# Side-chain replacements in a nanobody against a PARP-type domain-containing protein

A surface that mixes hydrophobic side chains with histidines and charged residues asks a binder to bury nonpolar area without stranding polar groups. This is the problem posed by a largely helical site on a PARP-type domain-containing protein from Ktedonobacterales, and the binder is a 121-residue nanobody (VHH). All structures and binding effects described here are computed predictions, not experimental findings.

Target sequence: MSTQCEWCGALLPGESSCQAIHEDLLNFEALNSIPHSIHFLHVTCFLIQHNRYSAEGLAWARSMLATNLKEGMTEEEHFRSLRTSEKTTSSSKRTWNFYRGADEAPLPKIVWTRTIVTIYPHIHDPRMYNEHVRQWSRSTLQDMIEQKVGVAYVED

Starting nanobody: DVQLQESGGGSVQAGGSLTLSCTASGLFLRFNSLGWYRQAPGKERELIATISFDGSTAYKDSVQGRFIITRDNTGDNTKSTVTLQMNRLKPEDTAVYYCNTFFDFGSPGTWGQGTRVTVSS

Backbone model:
């Protein structure tokens, strides 16, 4: 019997959970020297699809997905994007929180085209893993754009 | 440059506890993820615990429930302390323990000297 994740809607086999799958992916990444850009996309999508961000954090996360999904992006460019983000989002510069507080409204209802369960079959092959994390991230961003989620962040 | 320094090892009787520390600097520590490895004599280094930048943890089965990885990012974003609380230690936990970041930051981490843990029966 499968269960459905209350946050992302994924159909989960047996008694597994999205958190448990997330942790298995983390182990795979650490053991296989997966690039940080891929790790960043994985965690960001997980947090987006599981209602972990504040409204401002969600807008930030959407902007970071868009930046880090550009074709041909190198690890150095990925790190540069993080350094640039840190200059404007560090705790000394930021007046908002990344994560949703107890008094914030839940995210708008979203139907996600791909969820973390689509990644799990690929934890035996780093190249396939990386490609499927990118696919998950692209579909997450597209779903957010189409459903007008994460639009509060103002870009320069 | 990433700089990683392990400490806290020592000798302890079976059933005892130790706390290992890793100080990591030179990274965007808000967005990095770290892990603990160990290497027993004559064996390959093995990953035993990870902590992701979102705070999620993962453990090898042999240490699950006995070891607790935590991190403290309350300081400046360029420095972090990651700890490994090791409880109910067994002789088979005897090893040199290392911390590292395993993600390619453009300059892969270099293994340090580690910190030795010896558990006597």
């Amino acid at each position: 019997m499968s269960t459905q994740c209350e946050w992302c809607g994924a159909l989960l086999p047996g008694e597994s959970s999205c958190q448990a799958i997330h942790e298995d992916l983390l182990n795979f990444e650490a053991l296989n020297s997966i690039p940080h850009s891929i790790h960043f996309l994985h965690v960001t999508c997980f947090l987006i699809q599981h209602n972990r961000y504040s409204a401002e954090g969600l807008a930030w996360a959407r902007s970071m997905l868009a930046t880090n999904l550009k074709e041909g992006m190198t690890e150095e460019e990925h790190f540069r994007s993080l350094r640039t983000s840190e200059k404007t989002t560090s705790s000394s510069k930021r007046t908002w929180n990344f994560y949703r507080g107890a008094d914030e409204a839940p995210l708008p209802k979203i139907v996600w085209t791909r969820t973390i369960v689509t990644i799990y079959p690929h934890i035996h092959d780093p190249r396939m893993y990386n490609e499927h994390v990118r696919q998950w991230s692209r579909s997450t961003l597209q779903d957010m754009i189409e459903q007008k989620v994460g639009v509060a962040y103002v870009e320069d | 440059d990433v700089q990683l320094q392990e400490s806290g090892g020592g000798s302890v009787q079976a059933g005892g506890s130790l706390t290992l520390s890793c100080t990591a600097s030179g990274l965007f520590l808000r967005f990095n993820s770290l892990g603990w490895y160990r290497q027993a004599p004559g064996k390959e280094r093995e990953l035993i615990a990870t902590i992701s930048f979102d705070g999620s943890t993962a453990y090898k089965d042999s240490v699950q429930g006995r070891f607790i990885i935590t991190r403290d990012n309350t300081g400046d974003n360029t420095k972090s302390t990651v700890t490994l609380q090791m409880n109910r230690l067994k002789p088979e936990d005897t090893a040199v323990y290392y911390c590292n970041t395993f993600f390619d930051f453009g300059s892969p981490g270099t293994w340090g000297q580690g910190t030795r843990v010896t558990v006597s029966s």

Residues are numbered sequentially along each chain, without an antibody numbering scheme. In the starting model, binder Phe28, Phe31, Phe53, Phe102, Phe103 and Phe105 form an aromatic surface spanning all three CDRs, interspersed with polar contacts. Each round modifies the parent sequence, meaning the best design so far.

## Round 1: Ser33→Asp

Following Ser33→Asp, the target is predicted to be bound far more weakly than by the parent sequence. Ser33, in CDR1, rests against target His39 and hydrogen-bonds to it. The variant cannot be placed reliably, so its contacts are unknown, but a larger, charged side chain plausibly fits this spot less well than a compact hydroxyl. Serine stays.

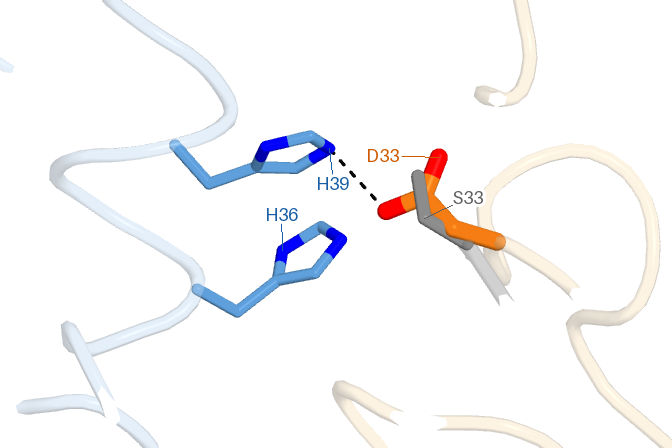
Ser33→Asp, with the old side chain in gray, the new one in orange, and target His36 and His39 in blue. In every panel, a dashed line is a polar contact in that particular model; some don't hold up in repeat predictions, and the text doesn't count them.

## Round 2: Ser56→Asp

Given Ser56→Asp, the model expects greatly diminished binding. In CDR2, Ser56 hydrogen-bonds to target Gln19 and His22, whereas the variant has no dependable binding geometry. A hydroxyl can both donate and accept hydrogen bonds and a carboxylate only accepts, so aspartate may be unable to reproduce this arrangement. The replacement is discarded.

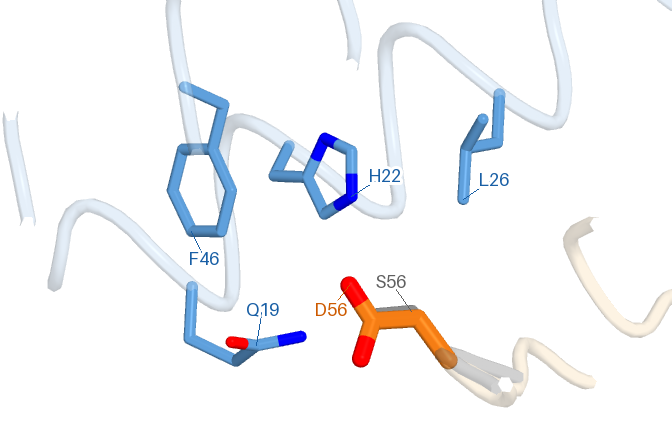
Ser56→Asp overlaid on the parent pose, with target Gln19, His22, Leu26 and Phe46.

## Round 3: Ser33→Leu

When Ser33→Leu is put into the binder, predicted affinity falls. Leucine cannot make serine's side-chain hydrogen bond to target His39, and the modelled complex becomes uncertain. With both a charged and a nonpolar substitute faring worse, this CDR1 position appears to prefer a small polar group, and it remains serine.

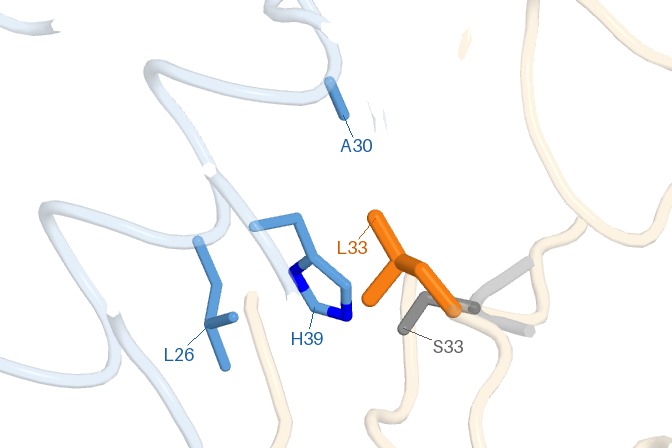
Ser33→Leu beside target Leu26, Ala30 and His39.

## Round 4: Gly106→Ser

Gly106→Ser renders the nanobody a less potent binder in the prediction. Gly106, in CDR3, has no persistent contact with the target, and the variant's placement is unresolved, so contacts do not explain the result. Glycine may permit a loop conformation that serine disfavors. The parent sequence is kept.

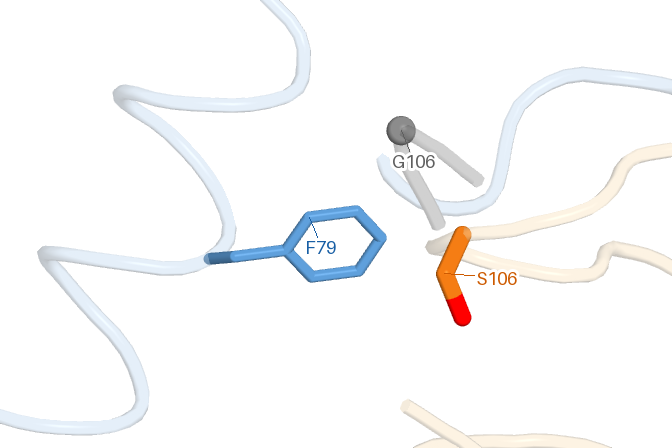
Gly106→Ser superimposed on the parent pose, with target Phe79.

## Round 5: Asp104→Phe

Following Asp104→Phe, the target is expected to be bound much less well. Asp104 of CDR3 only grazes target Phe79. A new ring could in principle pair with that phenylalanine, but no trustworthy complex emerges. The aspartate may instead matter for the shape or solvation of an already aromatic loop, and it is retained.

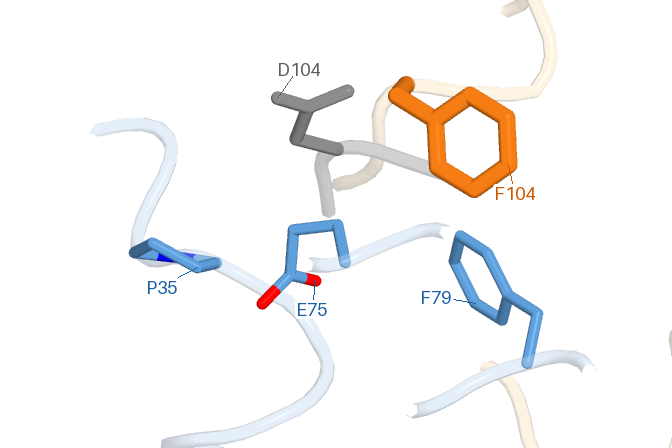
Asp104→Phe overlaid on the parent pose, with target Pro35, Glu75 and Phe79.

## Round 6: Asp54→Glu

Given Asp54→Glu, the model anticipates sharply reduced binding. Asp54, in CDR2, hydrogen-bonds to target His22 while lying against target Val43 and Leu47. The glutamate variant keeps the charge yet has no reliable placement, which suggests that the reach of the carboxylate matters and that one extra methylene misplaces it. Aspartate stays.

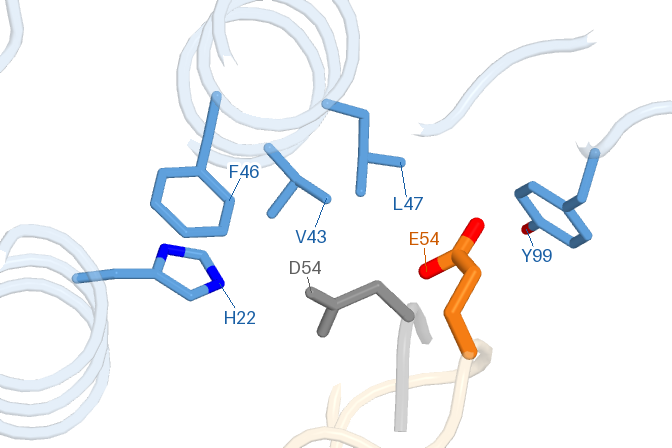
Asp54→Glu superimposed on the parent pose, with target His22, Val43, Phe46, Leu47 and Tyr99.

## Round 7: Ser33→Met

When Ser33→Met is introduced, computed affinity drops steeply. The hydroxyl that bonds to target His39 is removed, and the model does not settle on a bound arrangement. Flexibility does not seem to make up for added size, in keeping with the aspartate and leucine results. The starting design remains the parent sequence.

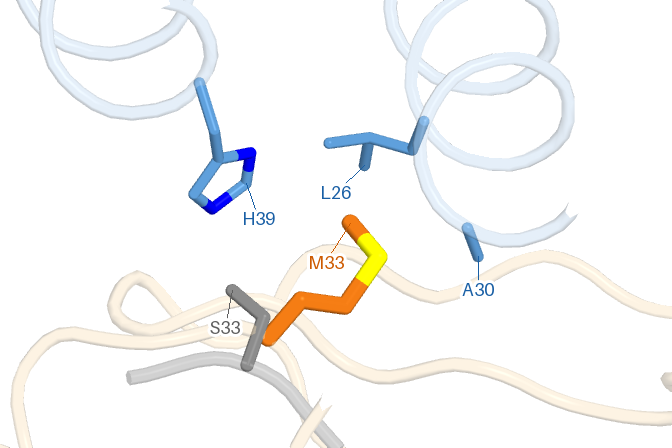
Ser33→Met overlaid on the parent pose, with target Leu26, Ala30 and His39.

## Round 8: Thr50→Ile

Thr50→Ile makes the nanobody a more potent binder in the model. Thr50, in CDR2, only brushes target Ala30, while isoleucine makes light contact with target Leu26, Asn27 and Ala30. It keeps threonine's β-branching but exchanges the hydroxyl for an ethyl group, which probably suits this largely nonpolar patch of helix. The gain comes despite the loss of a salt bridge between binder Arg30 and target Glu86. Ile50 is carried forward.

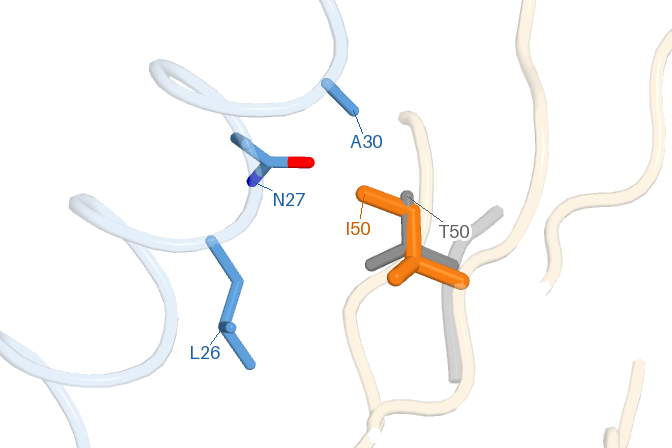
Thr50→Ile beside target Leu26, Asn27 and Ala30.

## Round 9: Phe28→Leu

Following Phe28→Leu, the target is predicted to be bound more tightly than by the Ile50 parent sequence. In that parent, Phe28 of CDR1 lies against target Arg83 and Glu86. Leucine contacts target Phe79, Leu82 and Arg83, and its backbone hydrogen-bonds to target Glu86. The smaller aliphatic side chain may let the loop settle more snugly along this helix. Leu28 joins the parent sequence.

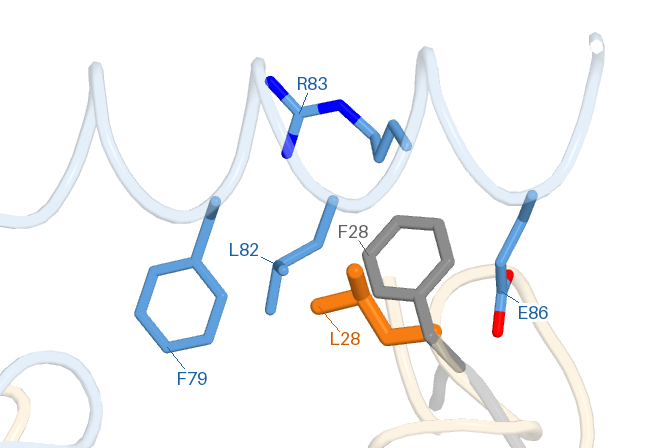
Phe28→Leu with target Phe79, Leu82, Arg83 and Glu86.

## Round 10: Ser52→Thr

Given Ser52→Thr, the model expects much poorer binding. Both residues contact target Leu26 from CDR2, and the differences appear elsewhere. Binder Phe31 loses contact with target Phe40, binder Phe53 parts from target His39, and binder Asp54 loses its hydrogen bond to target His22. Binder Arg30 regains its salt bridge and binder Leu47 meets target Ala30, evidently without compensating. The added methyl group may shift the nanobody on its site. Ser52 is kept.

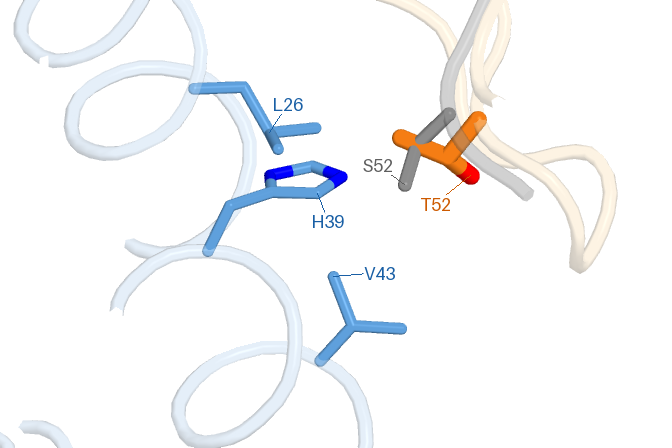
Ser52→Thr with target Leu26, His39 and Val43.

## Round 11: Arg30→His and Ser56→Asn

When Arg30→His and Ser56→Asn are introduced together, predicted affinity falls a long way. In the parent, Arg30 of CDR1 hydrogen-bonds with target Glu86 and Thr89 and rests against target Glu86 and Phe98, although it lies near the like charge of target Arg94. Binder Ser56 still bridges target Gln19 and His22. The variant cannot be positioned with confidence. Histidine's shorter reach or asparagine's greater bulk could be responsible, but their effects cannot be separated. Neither is adopted.

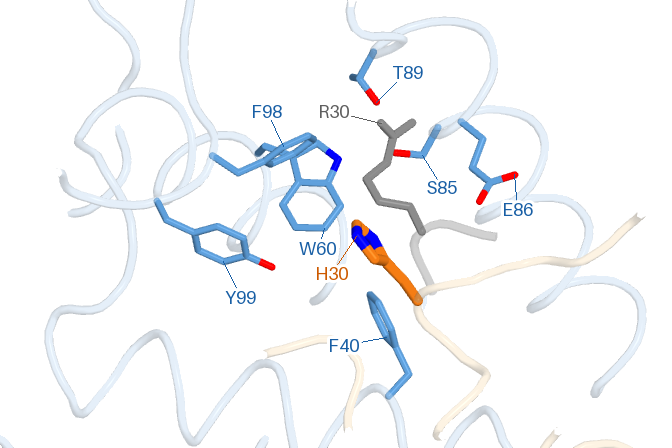
Arg30→His overlaid on the parent pose, with target Phe40, Trp60, Ser85, Glu86, Thr89, Phe98 and Tyr99.

## Round 12: Asp54→Asn

Asp54→Asn leaves the nanobody far less potent in modelled binding. Asparagine preserves the contacts with target Val43 and Leu47 but loses the hydrogen bond to target His22. Binder Ile50 also loses target Ala30, while binder Asp76 and Phe103 gain contacts with target Ser91 and Glu29, respectively. Since glutamate keeps the charge and asparagine the size, and both fare poorly, the position probably needs the two properties together. Asp54 is retained.

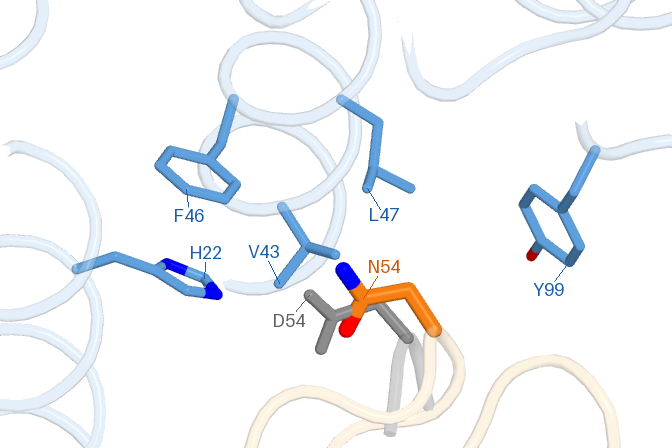
Asp54→Asn with target His22, Val43, Phe46, Leu47 and Tyr99.

## Round 13: Leu29→Asn and Ala58→Val

Following Leu29→Asn and Ala58→Val, the target is expected to be bound better than by the parent sequence. In CDR1, the backbone of Leu29 hydrogen-bonds to target Glu86, whereas Asn29 makes no lasting contact. In CDR2, Ala58 scarcely reaches target Glu23, but valine sits against both Glu23 and Asn27 of the target. Fuller packing on this helix is a plausible explanation, although neither replacement is tested alone and neither can be given the credit. Both are carried forward.

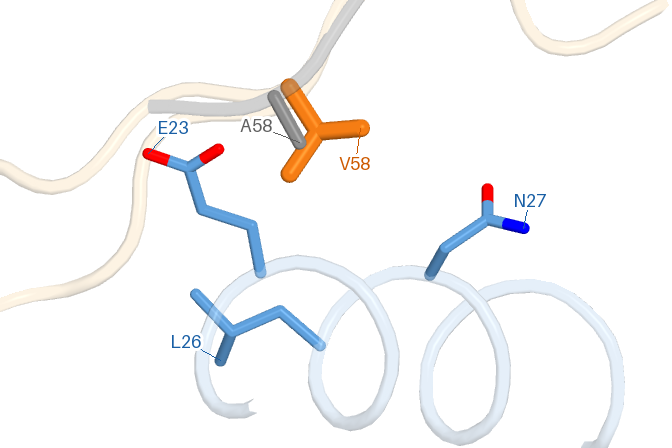
Ala58→Val beside target Glu23, Leu26 and Asn27.

## Round 14: Ser52→Asp

Given Ser52→Asp, the model predicts severely weakened binding. Ser52 lies against target Leu26, and the variant yields no credible bound arrangement. Burying a charge beside leucine is generally costly, but the similar result with neutral threonine suggests that limited space is the shared problem. Serine stays.

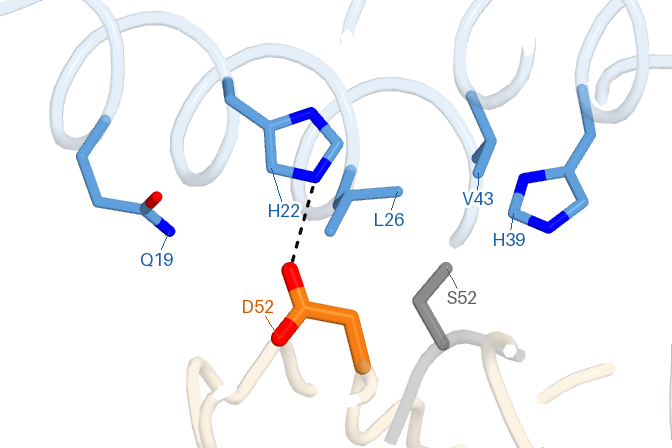
Ser52→Asp with target Gln19, His22, Leu26, His39 and Val43.

## Round 15: Arg30→Gln and Phe53→Tyr

When Arg30→Gln and Phe53→Tyr are put into the binder, computed affinity falls sharply. In this parent, Arg30 forms a salt bridge with target Glu86 and contacts target Thr95, while Phe53 of CDR2 nestles against target His39, Phe40 and Val43. The variant's geometry is uncertain. Glutamine removes the positive charge and tyrosine brings a hydroxyl to a mostly nonpolar patch, so either or both may be at fault. The pair is discarded.

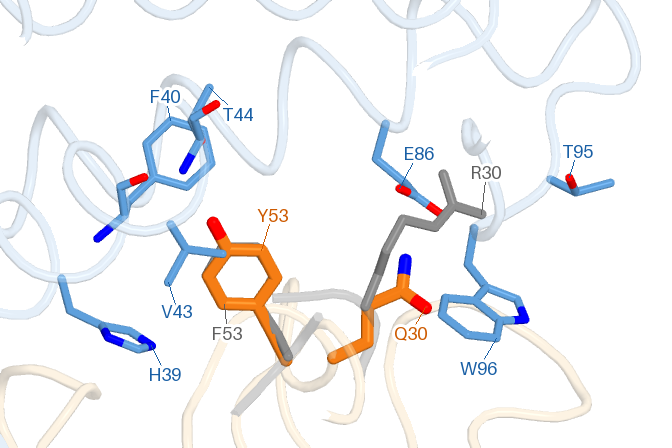
Phe53→Tyr and Arg30→Gln overlaid on the parent pose, with target His39, Phe40, Val43, Thr44, Glu86, Thr95 and Trp96.

## The design with Phe28→Leu, Leu29→Asn, Thr50→Ile and Ala58→Val

The best design overall is the one from round 13. It is predicted to bind far better than the starting nanobody, and its interface is modelled with confidence.

Final sequence: DVQLQESGGGSVQAGGSLTLSCTASGLLNRFNSLGWYRQAPGKERELIAIISFDGSTVYKDSVQGRFIITRDNTGDNTKSTVTLQMNRLKPEDTAVYYCNTFFDFGSPGTWGQGTRVTVSS

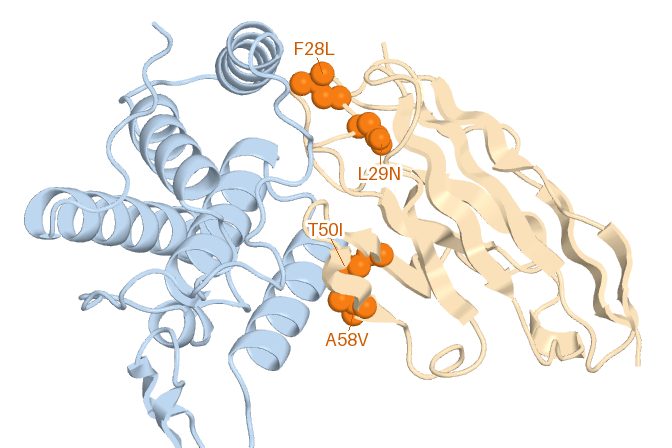
The final complex, with the target in pale blue, the binder in pale orange, and side chains that differ from the start as orange spheres.

## What this target wants from a binder

The predictions favor an aromatic core with precisely sized polar residues around it. Binder Phe31 contacts target Phe40, Trp60 and Leu82, and binder Phe53 covers target His39, Phe40 and Val43. The CDR3 phenylalanines at 102, 103 and 105 extend across target Ala30, His36, His39 and Phe79.

Among the binder's polar residues, the models prefer serine at 33 for target His39, serine at 56 for target Gln19 and His22, aspartate at 54 for target His22, and serine at 52 beside target Leu26. Binder Arg30 pairs with target Glu86, though it is only ever replaced alongside another residue.

The favored designs carry aliphatic side chains around this core: leucine at 28 against target Leu82 and Arg83, isoleucine at 50 against target Leu26 and Ala30, and valine at 58, introduced with Asn29, against target Glu23 and Asn27. The predictions argue against enlarging the serines at 33, 52 and 56, altering the length or charge of Asp54, and placing phenylalanine at 104 or serine at 106, even though those two CDR3 positions make little direct contact.